An exposed helical surface poses a chemical problem: a binder must cover its nonpolar side chains without stranding the polar and charged groups between them. Here that surface belonged to a phasin protein from Spirosoma endophyticum, and an 86-residue minibinder faced it with a beta sheet.

Target sequence: MDTTLNSIHMKNVRVGNHPFMDQSLIAKINSANVALQQLQPINGPTALIVSYVQIKTFCLDLLQANPDNPSFIQAFDMLNEANWKIASPMLDFYESKRVKSYQEAFSQLKATTQAAVTVLTQ

Starting binder: MKEREEVLKVFKDKEKAKKEAKKWIEYVKKKFPDLKLEEGEPENVPVGIPGRVLLQVRGFDEKKKVLISLIEFDGRVILFVLIEED

Predicted starting complex, target first:
């Protein structure tokens, strides 16, 4: 397992055929997720949607580079399901002034995004 | 039975992305002529969130949910569309 060779991996960083693009994309996802997790409902639904779409786009880039990776497939599927189960209702709750439901959906989208990002590193 | 349309499309050309978004807006206006569509102003997002909103259109009622968004980040423009009809 790649993580079991930590000292060798740190000493002999692979270049060329091990995808530095994947590590760069994972770093972008982690950075975007840190920012997303700092958002609060008062920031509005647009800020959360922007962060969510950015993470989803980077996950799609990972999946397109590694289409058979089961963790990338699972993470992307979790984010896609969140479109209809969480993000779309969240926007509806916001527009209809259902404040408590909006706040709950906002929190659920953050949690689902965190869970998807966690899945990527398995 | 719900009918759903989703788009996640990446552009390098900002003007091409804007044209595509306008086509989706016109499509929604024709498909749902009674749906009130609201265009948001570009929002300032908190520090640390990369990117900016170039355009966002939203429309929600009891049976229809529409989001059309253009987001610029990472040297790209992303068209994100959600359309749901109950």
């Amino acid at each position: 397992m790649d993580t079991t060779l930590n000292s060798i991996h740190m000493k002999n960083v692979r270049v060329g055929n091990h995808p530095f693009m994947d590590q760069s994309l994972i770093a972008k996802i982690n950075s975007a997720n840190v920012a997303l997790q700092q958002l609060q409902p008062i920031n509005g639904p647009t800020a959360l949607i922007v962060s969510y779409v950015q993470i989803k786009t980077f996950c799609l880039d990972l999946l397109q580079a590694n289409p058979d990776n089961p963790s990338f497939i699972q993470a992307f599927d979790m984010l896609n399901e969140a479109n209809w189960k969480i993000a779309s209702p969240m926007l509806d709750f916001y527009e209809s002034k259902r404040v408590k439901s909006y706040q709950e959906a906002f929190s659920q989208l953050k949690a689902t995004t965190q869970a998807a990002v966690t899945v990527l590193t398995q | 039975m719900k009918e759903r349309e989703e788009v996640l499309k990446v552009f390098k050309d900002k003007e091409k992305a804007k044209k595509e978004a306008k086509k989706w807006i016109e499509y929604v206006k024709k498909k749902f002529p009674d749906l009130k569509l609201e265009e948001g102003e570009p929002e300032n997002v908190p520090v640390g969130i990369p990117g900016r909103v170039l355009l966002q259109v939203r429309g929600f009622d009891e049976k229809k949910k529409v989001l059309i968004s253009l987001i610029e980040f990472d040297g790209r423009v992303i068209l994100f569309v959600l359309i749901e009809e109950d």

All structures and outcomes were computed rather than measured, with each change's effect inferred from a predicted interface. Substitutions were always in the binder, and each variant was compared with the parent, the best design up to then.

## Variant 1: positions 8 and 60

Leu8 to Phe with Phe60 to Met decreased the predicted affinity. On the first strand, Phe8 reached beyond the target's Lys56 to Val53, Thr57 and Leu60. On the third, Met60 lost the target's Leu91, and nearby the binder's Arg58 lost its hydrogen bond to Thr46. Those losses may have outweighed the larger ring's reach.

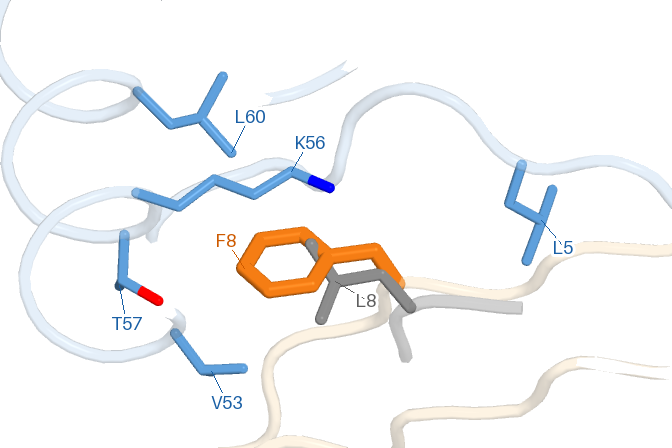
Leu8 to Phe near target Val53, Lys56, Thr57 and Leu60, with the old side chain gray, the new orange and the target blue. Here and below, any dashes link polar atoms that lie close in one sampled model; the text counts only contacts that most of the models share.

## Variant 2: positions 49 and 58

What Ile49 to Leu and Arg58 to Ile did together was boost predicted binding. Loop residue 49 moved from the target's Ala35 and Leu39 to Ala32. On the third strand, Ile58 gave up a hydrogen bond to the target's Thr46 and a salt bridge to Glu95, simply resting against the latter. Exposed polar pairs compete with water, so they may have been worth little. This became the parent.

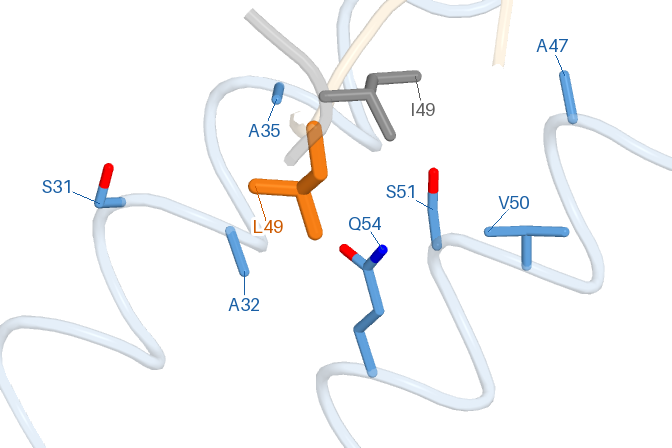
Ile49 to Leu near target Ala32 and Ala35.

## Variant 3: positions 4 and 58

Arg4 to Lys with Ile58 to Arg hurt predicted binding badly. First-strand Lys4 still lay against the target's Trp84, and Arg58 restored the Glu95 salt bridge, but contacts elsewhere, including the binder's Phe80 with Asn83, disappeared. Regaining an ion pair was not enough.

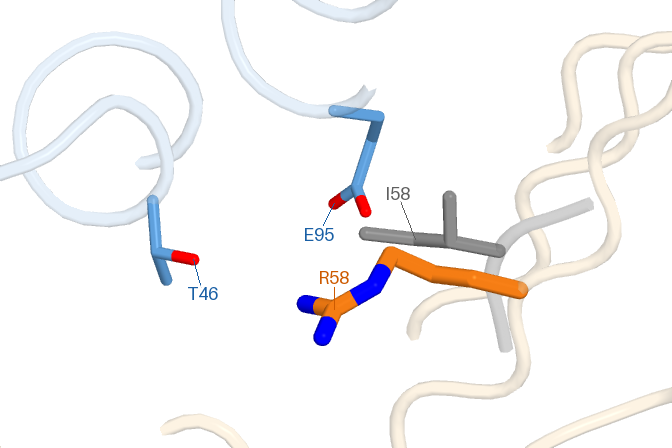
Ile58 to Arg near target Thr46 and Glu95.

## Variant 4: positions 8, 49, 73 and 84

The variant with Leu8 to Gln, Leu49 to Ser, Phe73 to Trp and Glu84 to Thr lost much of its predicted affinity. It could not be placed reliably on the target. Both leucines had made nonpolar contacts, and fourth-strand Phe73 had covered the target's Gln54, Thr57 and Phe58, but no single cause could be identified.

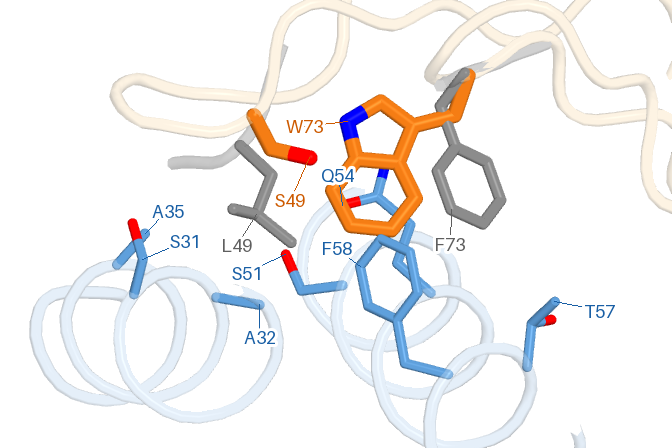
Phe73 to Trp and Leu49 to Ser, laid onto the parent's pose near target Ala32, Gln54, Thr57 and Phe58.

## Variant 5: positions 78 and 84

Ile78 to Gln and Glu84 to Trp, both on the fifth strand, sharply decreased predicted affinity. Again the placement was uncertain. Ile78 had touched the target's Thr57, while Glu84 had lain against Trp84 and hydrogen-bonded to Ser88. Added polarity at the former or bulk at the latter could have been responsible.

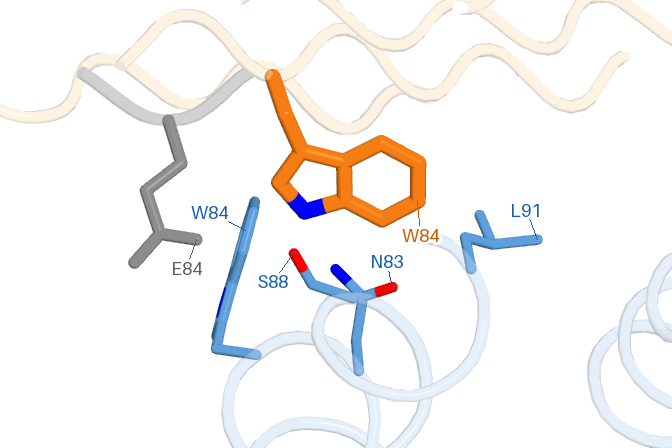
Glu84 to Trp near target Trp84 and Ser88.

## Variant 6: positions 8, 43, 65 and 83

Leu8 to Tyr, Glu43 to Arg, Lys65 to Glu and Ile83 to Phe greatly reduced predicted binding. The binder shifted, and none of the new residues held a steady contact. Fourth-strand Lys65 had paired with the target's Asp92, which glutamate would be expected to repel.

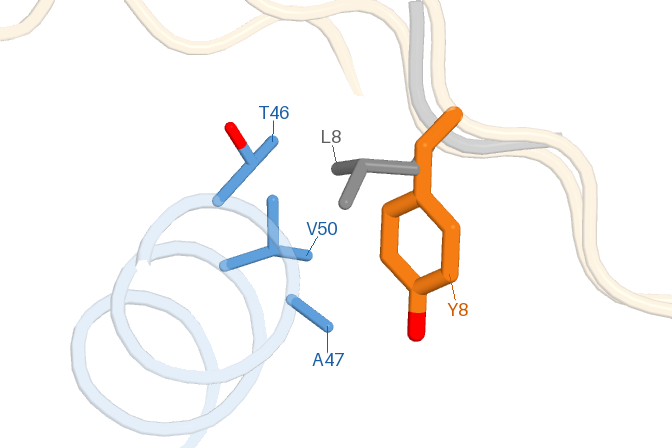
Leu8 to Tyr, with the old binder laid onto the new pose, near target Thr46, Ala47 and Val50.

## Variant 7: positions 5, 38, 43 and 60

Glu5 to Lys, Glu38 to Lys, Glu43 to Gln and Phe60 to Lys helped predicted binding. The first three positions had little or no target contact before or after. Lys60 kept the target's Leu91 but left Asp92, and the binder's Ile58 moved from Glu95 to Tyr94. Contacts explained little, though a more positive binder may have suited those acidic residues. This became the parent.

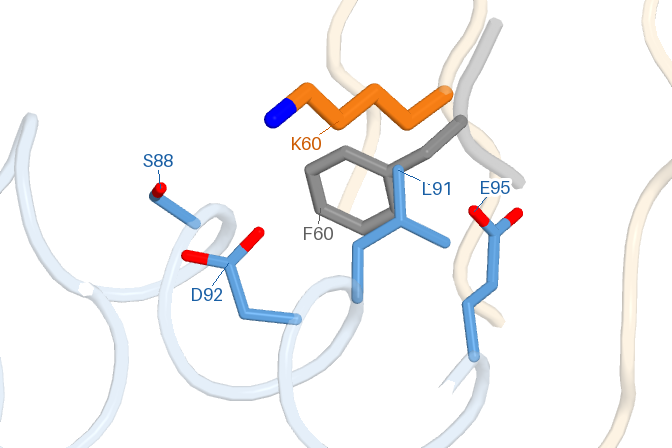
Phe60 to Lys near target Leu91, Asp92 and Glu95.

## Variant 8: positions 40 and 51

The variant with Gly40 to Leu and Gly51 to Ser gained predicted affinity. Loop residue 40, previously out of contact, now met the target's Tyr94. Third-strand Ser51 turned a glancing contact with the target's Gln54 into a hydrogen bond, and the binder's Leu49 backbone bonded there too. Both side chains plausibly filled space that glycine had left unused, and both were carried into the new parent.

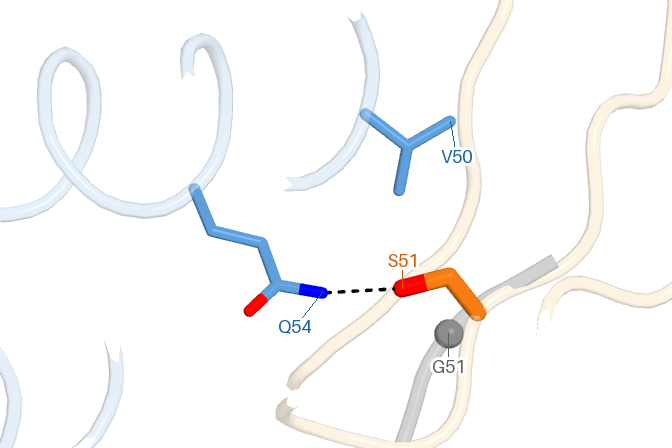
Gly51 to Ser near target Val50 and Gln54.

## Variant 9: positions 45 and 76

Val45 to Ile with Arg76 to Tyr lowered the predicted affinity. Second-strand Ile45 touched the target's Ala47 and Val50, as valine had. Tyr76, on the fifth strand, could not replace arginine's salt bridge to the target's Asp61, and the binder shifted, suggesting a lost anchor.

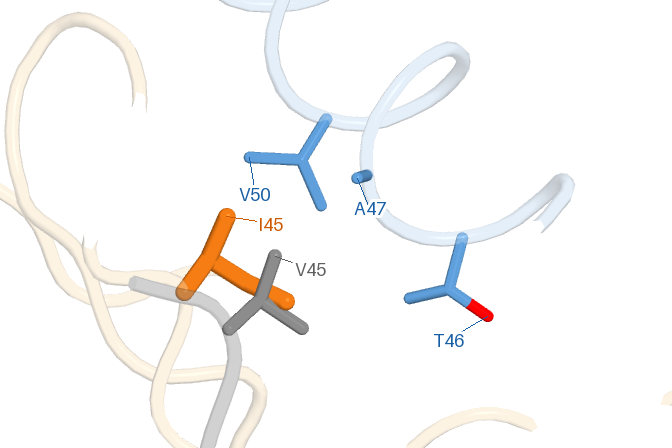
Val45 to Ile near target Ala47 and Val50.

## Variant 10: positions 56 and 76

What Gln56 to Asn and Arg76 to Gln did was greatly reduce predicted binding. Third-strand Gln56 had hydrogen-bonded to the target's Thr46 and Tyr94, whereas asparagine, one carbon shorter, only grazed Thr46 and Met90. Neutral Gln76 also lost the target's Asp61.

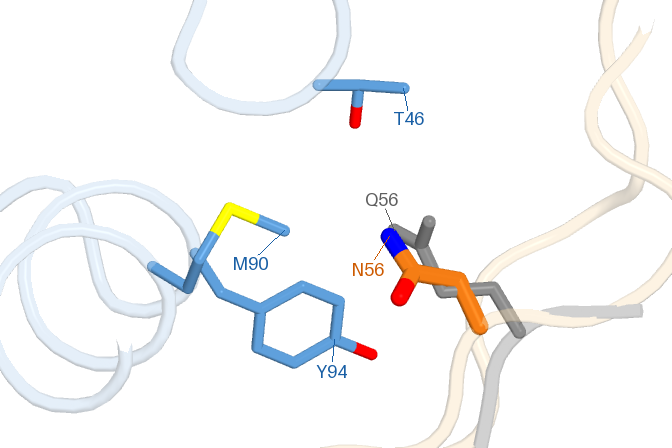
Gln56 to Asn near target Thr46, Met90 and Tyr94.

## Variant 11: positions 38, 49, 60 and 80

Lys38 to Glu, Leu49 to Val, Lys60 to Leu and Phe80 to Tyr hurt predicted binding severely. Val49 preserved its contacts, but Glu38 brought like charge near the target's Glu95, and Leu60 forfeited the parent's salt bridge to Asp92. Fifth-strand Tyr80 hydrogen-bonded to the target's Asn83 while losing Ile49 and Tyr52. Both charge and nonpolar fit probably suffered.

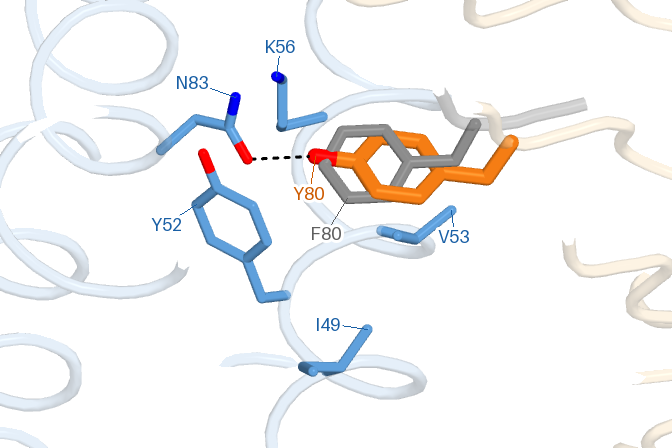
Phe80 to Tyr near target Ile49, Tyr52, Val53 and Asn83.

## Variant 12: positions 4 and 8

The variant with Arg4 to Tyr and Leu8 to Met lost predicted affinity. Tyr4 stayed against the target's Trp84 but lacked the charge to pair with Glu81. Met8 kept the target's Lys56 and Leu60 but no longer met Phe76. Either loss could have mattered.

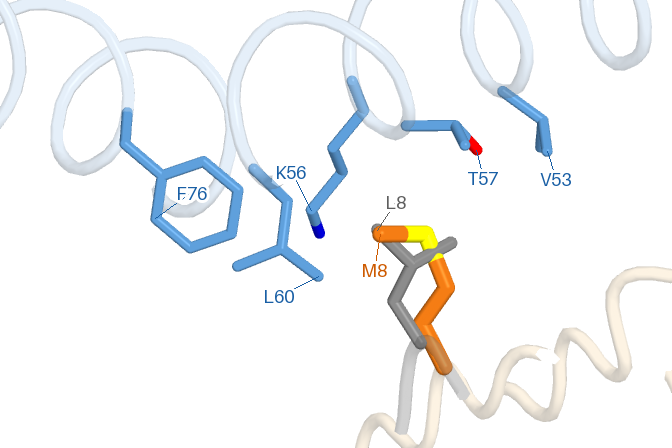
Leu8 to Met near target Lys56, Leu60 and Phe76.

## Variant 13: positions 49 and 71

Leu49 to Asn with Ile71 to Phe decreased predicted affinity. Asn49 retained the backbone bond to the target's Gln54 but lost leucine's nonpolar contact with Phe58. Fourth-strand Phe71 met the target's Val50 and Val53 just as isoleucine had, so its bulk brought no new partner.

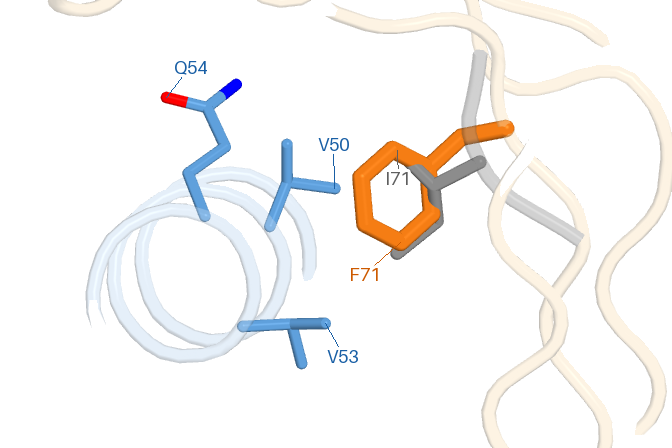
Ile71 to Phe near target Val50 and Val53.

## Variant 14: positions 43 and 49

Gln43 to Val and Leu49 to Ile left predicted binding about as it was. Second-strand Val43 only brushed the target's Thr46, which glutamine had contacted more fully. Ile49 kept the target's Gln54 and Phe58 and added Lys28, suggesting that either isomer fitted. The parent was retained.

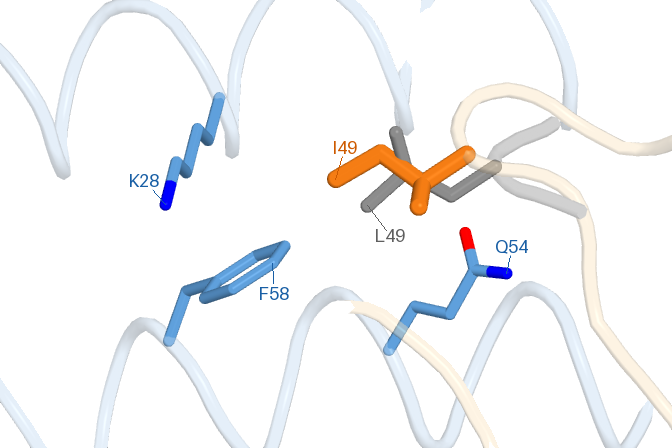
Leu49 to Ile near target Lys28, Gln54 and Phe58.

## Variant 15: positions 78 and 80

Ile78 to His with Phe80 to Leu hurt predicted binding greatly. His78 kept the target's Thr57 but lost Val53. Phe80 had spanned the target's Ile49, Tyr52, Val53 and Asn83, whereas leucine scarcely reached Ile49 and Val53. The sheet probably covered this largely nonpolar patch less well.

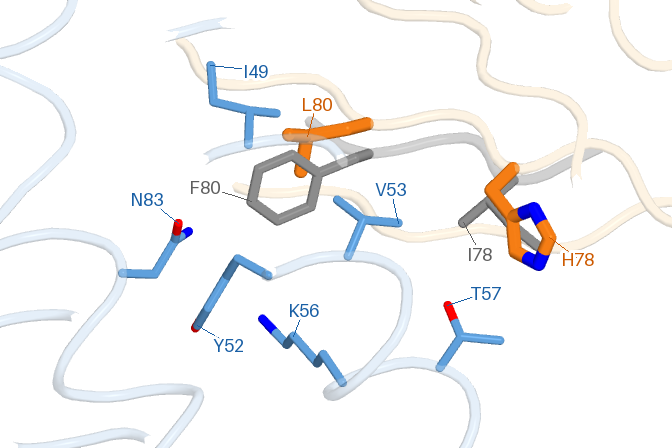
Phe80 to Leu and Ile78 to His near target Ile49, Tyr52, Val53 and Thr57.

## Variant 16: positions 76 and 80

The variant with Arg76 to Lys and Phe80 to Met lost much of its predicted affinity. Lys76 preserved the salt bridge to the target's Asp61, but Met80 held only Val53. That cast suspicion on the missing ring, although neither substitution was tested alone.

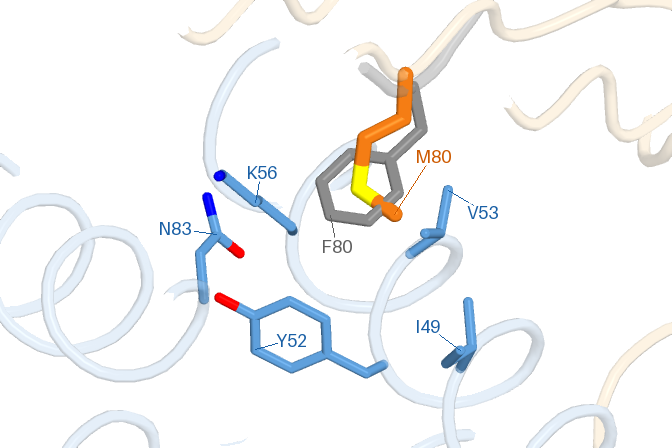
Phe80 to Met near target Ile49, Tyr52, Val53 and Asn83.

## Variant 17: positions 8 and 65

Leu8 to Gly with Lys65 to Leu sharply decreased predicted affinity. Leu65 matched lysine's contacts with the target's Ala87, Ser88 and Leu91, though without its charge. Gly8 left the target's Lys56, Leu60 and Phe76 uncovered, and glycine can also destabilize a strand.

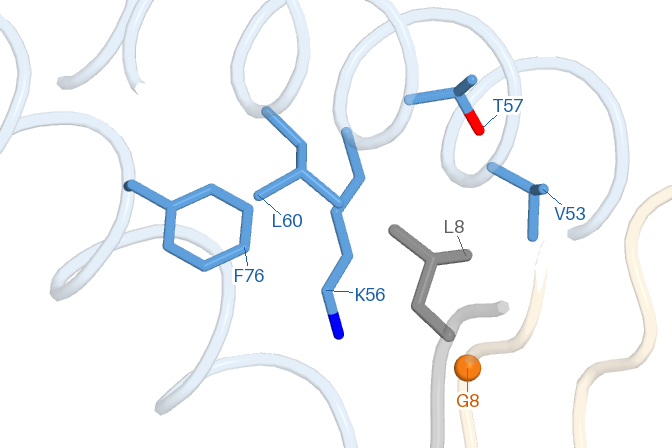
Leu8 to Gly near target Lys56, Leu60 and Phe76.

## What the predictions favored

The best design was variant 8, which also carried the substitutions of variants 2 and 7. Its interface was confidently modelled, and its predicted binding far exceeded that of the starting design.

Final binder: MKERKEVLKVFKDKEKAKKEAKKWIEYVKKKFPDLKLKELEPQNVPVGLPSRVLLQVIGKDEKKKVLISLIEFDGRVILFVLIEED

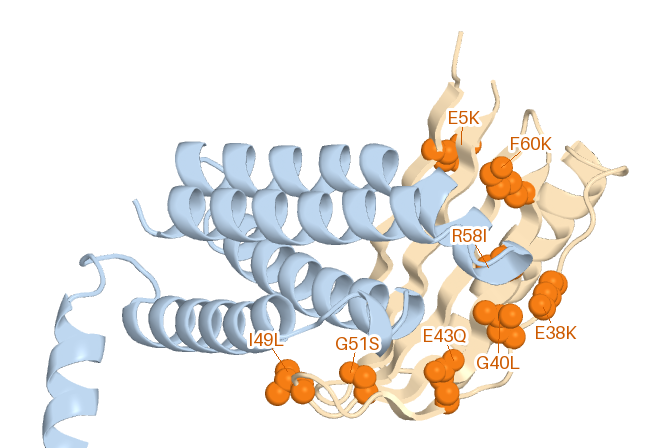
The final complex, with the target pale blue, the binder pale orange and side chains that differ from the start as orange spheres.

Because substitutions came in groups, preferences at single positions remained inferences. The predictions favored a nonpolar center on the binder: Phe80 over the target's Ile49, Tyr52 and Val53, with Ile71, Phe73 and Ile78 covering Val50 through Phe58. Around it they favored Leu8 against the target's Leu60 and Phe76, Leu or Ile at 49 against Phe58, and Leu40 and Ile58 against Tyr94.

Polar groups appeared to need the right reach and charge. The binder's Ser51 bonded to the target's Gln54, and its Gln56 to Thr46 and Tyr94, while its Arg4, Lys60 and Arg76 paired with Glu81, Asp92 and Asp61, respectively. The predictions argued against replacing the binder's Phe80 or Leu8, putting polar residues at 78, shortening Gln56, neutralizing Arg76, or bringing negative charge near the target's Asp92 and Glu95.